The starting design was a helical minibinder of 92 residues, modelled against the small subunit of a bacterial acetolactate synthase. Structures and outcomes here were all computed, so any change in binding is a prediction rather than a measurement.

Target sequence: MRHTISVLVANRFGVLTRIAGLFSGRGYNIDTLNVGPTHDEKVSRMTIVVKGDDKVLDQVTRQLNKLVDVIAVQDFREGEYIDRQLILVKVRSTERSRAELMQICDIFRAKIVNVEPADLTIEITGDEGKVEKFLYLMRAFGILDISRTGKIALPR

Starting design: DDRIRLQGRVVRAQVETLRLLAEIDSDDLEDWIEQVERLIPSVERFIVEAERAALESEEDPEEFAEIAEETKALLEQAKETLAKMRAARAAR

The binder's first helix lay across the target's Gln103, Ile107 and Phe108. The loop after it reached target Arg84, Asp127 and Arg156, and the start of the second helix met Ile107, Arg109 and Lys130.

The first candidate paired D25E with S26V in that loop, and the predicted effect was strongly negative. Glu25 no longer sat near the like charge of target Glu78, but Val26 could only rest against target Asp127, where serine had made a hydrogen bond. Binder Trp32 also lost contact with target Lys130. The missing bond is a plausible cause, though neither substitution was tested alone.

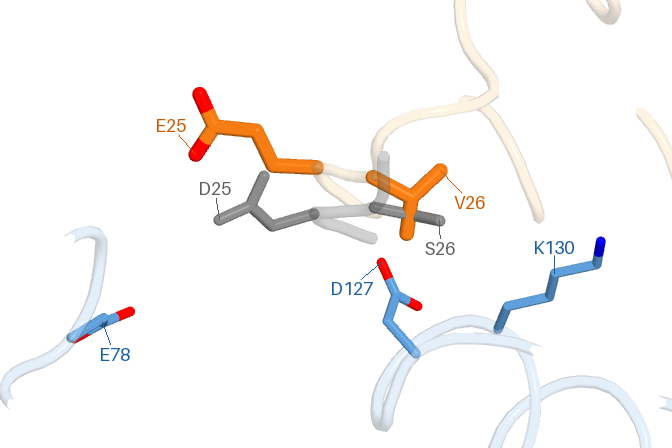
S26V and D25E near target Glu78, Asp127 and Lys130, with old side chains in gray, new ones in orange and target residues in blue. These views use one predicted model apiece and draw its polar contacts as dashes; a bond that most other predictions lack is treated as absent in the text.

L21I, in the first helix, had a negative predicted effect. Isoleucine touched target Phe108 as leucine had, but binder Gln14 slipped off target Ile107, and binder Ile24 off Gly129. Branching closer to the backbone may have shifted how the helix sat.

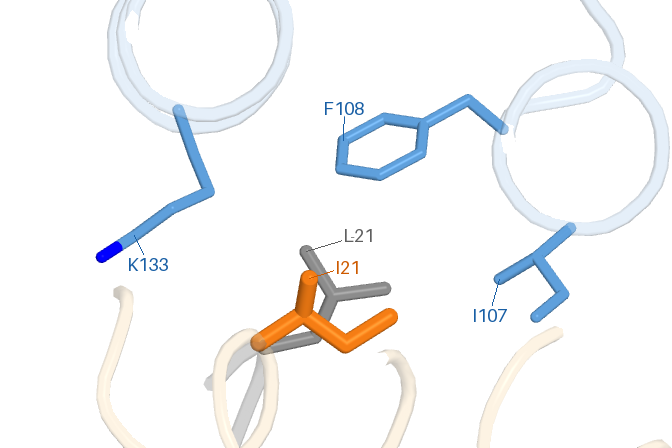
L21I beside target Ile107, Phe108 and Lys133.

Next came A13F with L21F, for which the predicted effect was sharply negative. Ala13 had grazed target Glu100 and Leu21 had rested on Phe108, but the candidate could not be placed on the target with confidence. One or both rings may have been too bulky.

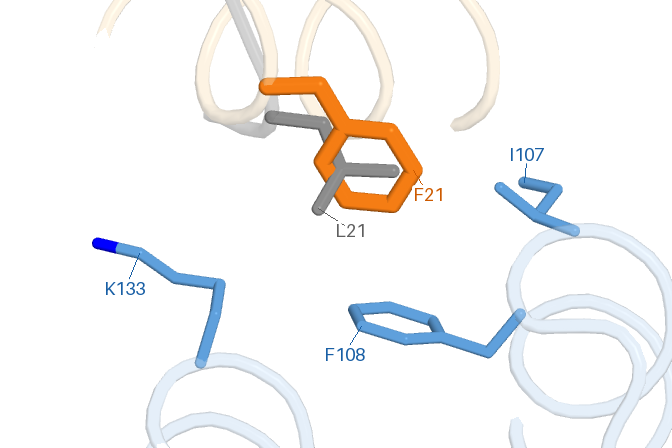
L21F with target Ile107, Phe108 and Lys133.

For D31E, in the second helix, the prediction was negative. Glutamate kept aspartate's salt bridge to target Arg109 and added packing against it, so the contacts do not explain the decline.

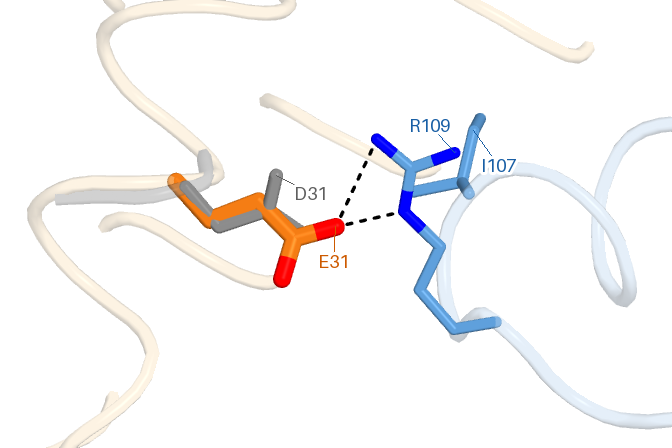
D31E near target Ile107 and Arg109.

Combining L20V and I24L gave a negative predicted effect. Leu20 had only brushed target Lys133 and Leu137, whereas Val20 settled against Lys133. In the loop, Leu24 met Gly129 and Lys133 just as isoleucine had. Nothing in these contacts shows a clear cause.

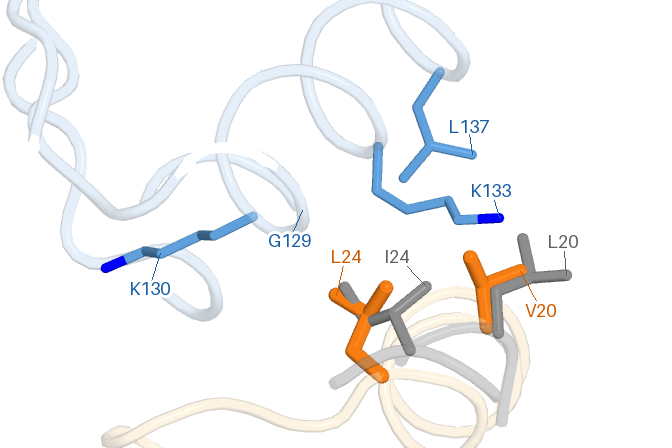
I24L and L20V among target Gly129, Lys130, Lys133 and Leu137.

With A13V, in the first helix, the predicted effect was positive. Alanine had hardly reached target Glu100, while valine packed against it, probably filling a small gap without the bulk of a ring. This became the best design so far, and later candidates inherited Val13.

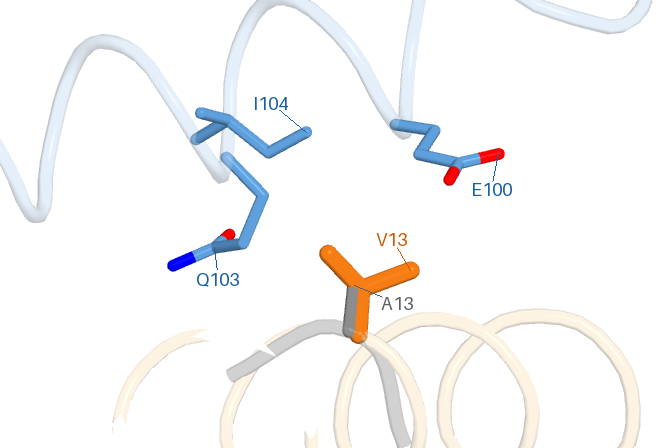
A13V facing target Glu100, Gln103 and Ile104.

Q14R and T17V were then made together, with a positive predicted effect. In the Val13 design, Gln14 had only skimmed target Gln103 and Ile107. Arginine hydrogen-bonded to Gln103, lay against Ile107 and formed a salt bridge with Asp106, a good use of a long side chain with a charged tip. Val17 kept threonine's contact with Ile107 but traded Phe108 for Leu137, and binder Leu21 picked up target Lys133. Both substitutions were carried forward into the best design so far.

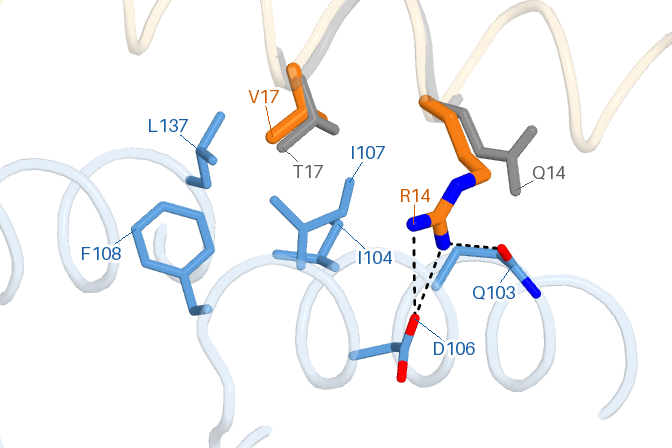
T17V and Q14R with target Gln103, Ile104, Asp106, Ile107, Phe108 and Leu137.

The pair V17T and V36L came out neutral in the prediction. The restored threonine swapped target Leu137 for Phe108 and stayed on Ile107, while position 36, in the second helix, had no lasting contact with the target as either residue. Neither substitution was kept.

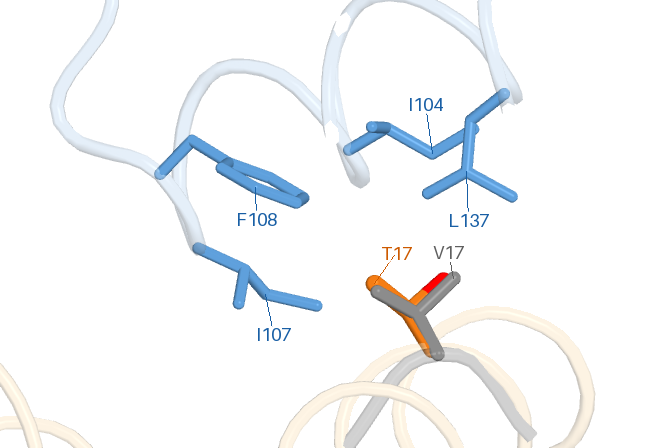
V17T beside target Ile104, Ile107, Phe108 and Leu137.

Back in the loop, S26N with D27R had a large negative predicted effect. Asn26 preserved the hydrogen bond to target Asp127. Asp27, though close to that same acidic residue, had bonded to it through the backbone and made salt bridges with target Arg84 and Arg156. Arg27 lost all of this and put a positive charge next to Arg84. Binder Asp25 also moved away from target Glu78, and Trp32 from Lys130. The charge reversal is the likelier culprit, although it was not isolated.

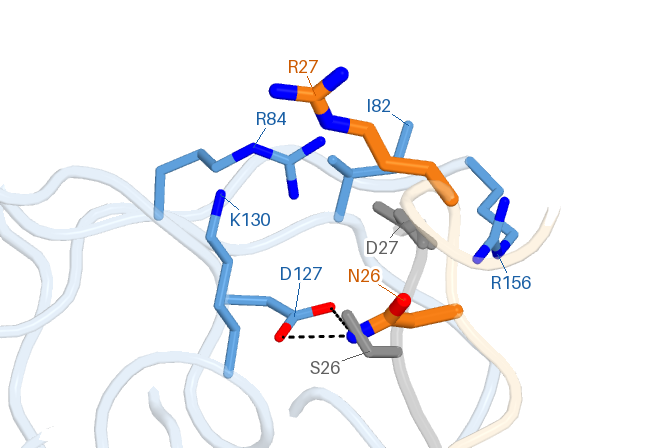
D27R and S26N near target Ile82, Arg84, Asp127, Lys130 and Arg156.

The predicted effect of K72R was neutral. Neither lysine nor arginine at this position in the third helix engaged the target, and the lysine stayed.

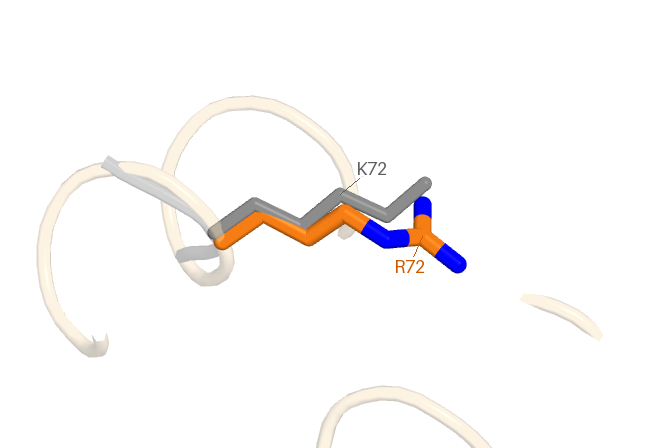
K72R, with no target residue near enough to draw.

Q35H, in the second helix, drew a strongly negative prediction. Glutamine had packed on target Ile107 and hydrogen-bonded to its backbone. Histidine touched Asp106 and Ile107, and binder Arg14 gained packing on target Gln103, but the backbone bond was gone. A rigid ring probably could not reach where the flexible amide had.

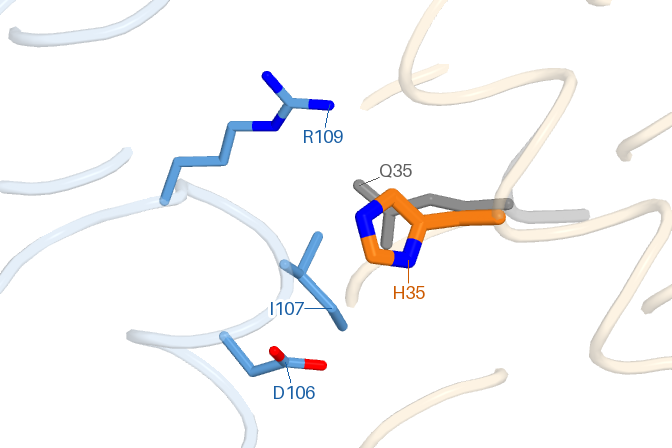
Q35H next to target Asp106, Ile107 and Arg109.

For E16Y with L18F, both in the first helix, the predicted effect was negligible. Glu16 had made no stable contact, and tyrosine only grazed target Tyr136 and Leu137. Phe18 took over leucine's place against Ile107, while binder Leu20 gained contact with target Lys133 and Leu137. The rings appeared to fit without adding much, and they were not retained.

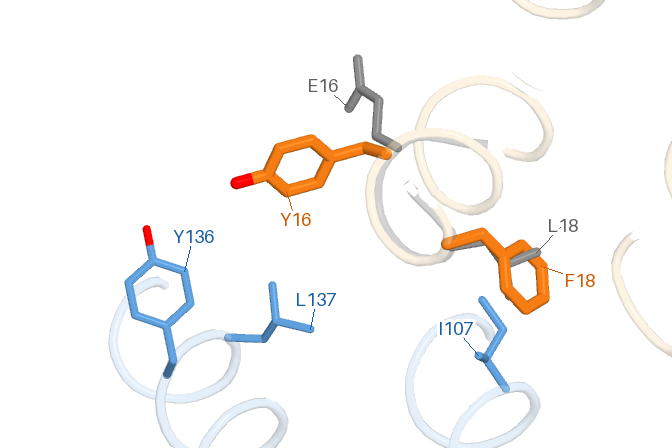
L18F and E16Y with target Ile107, Tyr136 and Leu137.

R52E reversed a charge farther along the second helix, and its predicted effect was neutral. Neither side chain had a steady partner on the target, which likely explains the indifference. Arg52 remained.

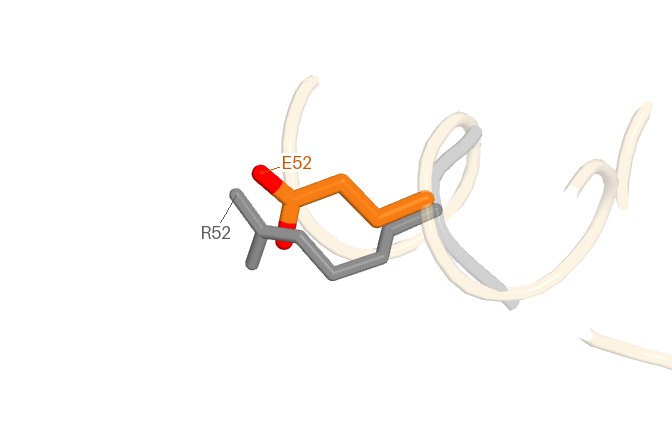
R52E, with no target residue close enough to show.

At the start of the second helix, D28L had a heavily negative predicted effect. Aspartate had both packed against target Lys130 and formed a salt bridge with it. Leucine kept only the packing, which suggests that the charge pairing was what mattered.

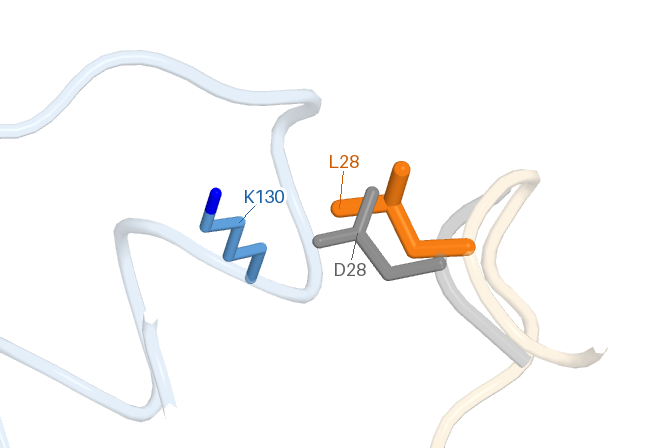
D28L opposite target Lys130.

V17T on its own was neutral in the prediction. Threonine again touched target Ile107 and Phe108 instead of Ile107 and Leu137, and binder Arg14 added packing on target Gln103. Valine stayed, but since undoing T17V made little difference, the earlier gain probably came mostly from Q14R.

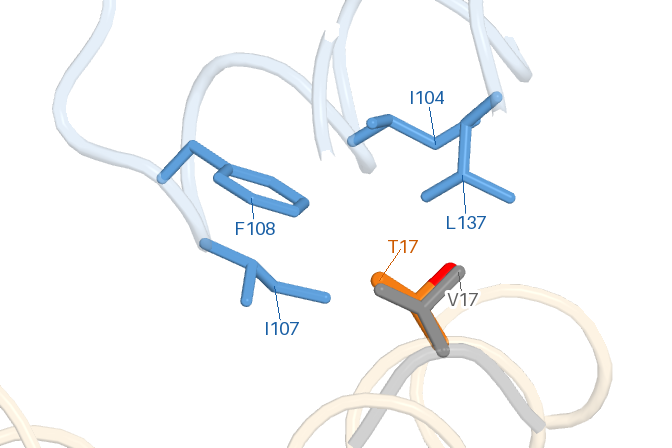
V17T among target Ile104, Ile107, Phe108 and Leu137.

V10A and L18M, made together in the first helix, had a strongly negative predicted effect. Val10 had rested on target Gln103 and Leu18 on Ile107, but no reliable binding position emerged for the candidate. A smaller side chain at 10 or a more flexible one at 18 could have loosened the helix's fit, and the two cannot be separated.

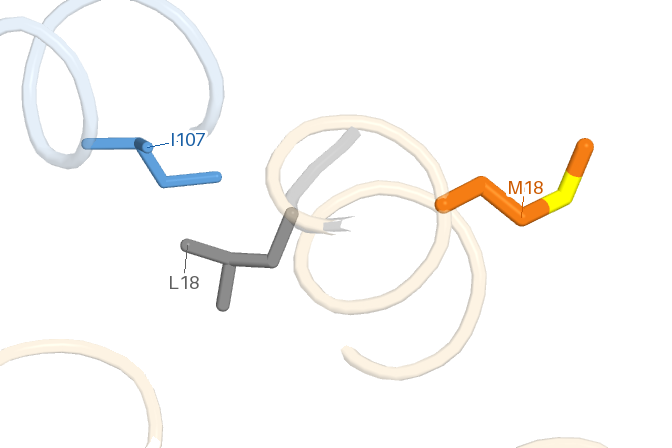
L18M near target Ile107, with the candidate laid onto the earlier design's pose.

The best design overall carried A13V, Q14R and T17V. It was predicted to bind better than the starting design, and its interface was modelled with confidence.

Final design: DDRIRLQGRVVRVRVEVLRLLAEIDSDDLEDWIEQVERLIPSVERFIVEAERAALESEEDPEEFAEIAEETKALLEQAKETLAKMRAARAAR

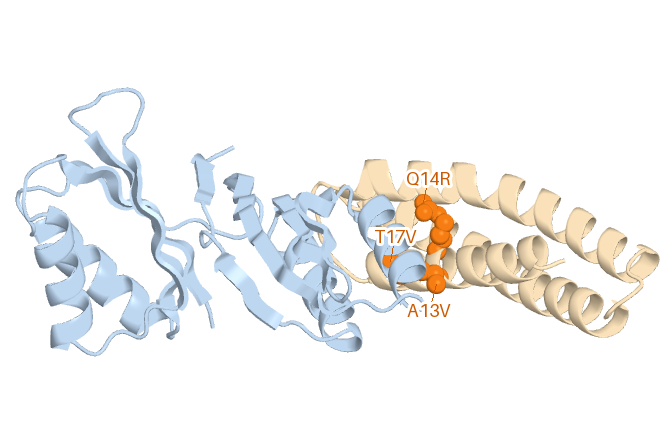
The whole final complex, with the target in pale blue, the binder in pale orange and side chains that differ from the start as orange spheres.

Against this target, the predictions favor a first helix that covers the surface around Ile107 and Phe108 with medium-sized side chains. That means valine at binder position 13 against target Glu100, leucine rather than isoleucine at 21, and arginine at 14 to reach target Gln103 and Asp106. Position 17 accepts valine or threonine, and 18 took leucine or, alongside Tyr16, phenylalanine. Val10, Leu20 and Ile24 are safest left alone, though each was changed only as part of a pair.

In the loop and second helix, the predictions favor specific polar partners: a hydrogen-bonding residue at 26 for target Asp127, aspartate at 27 for Arg84 and Arg156, aspartate at 28 for Lys130, aspartate over glutamate at 31 for Arg109, and glutamine at 35 for the backbone of Ile107. They argue against trading these bonds for packing alone, placing a positive charge beside target Arg84, or putting rings at binder positions 13 and 21 together. The substitutions tried away from the interface, at 36, 52 and 72, offered no predicted gain.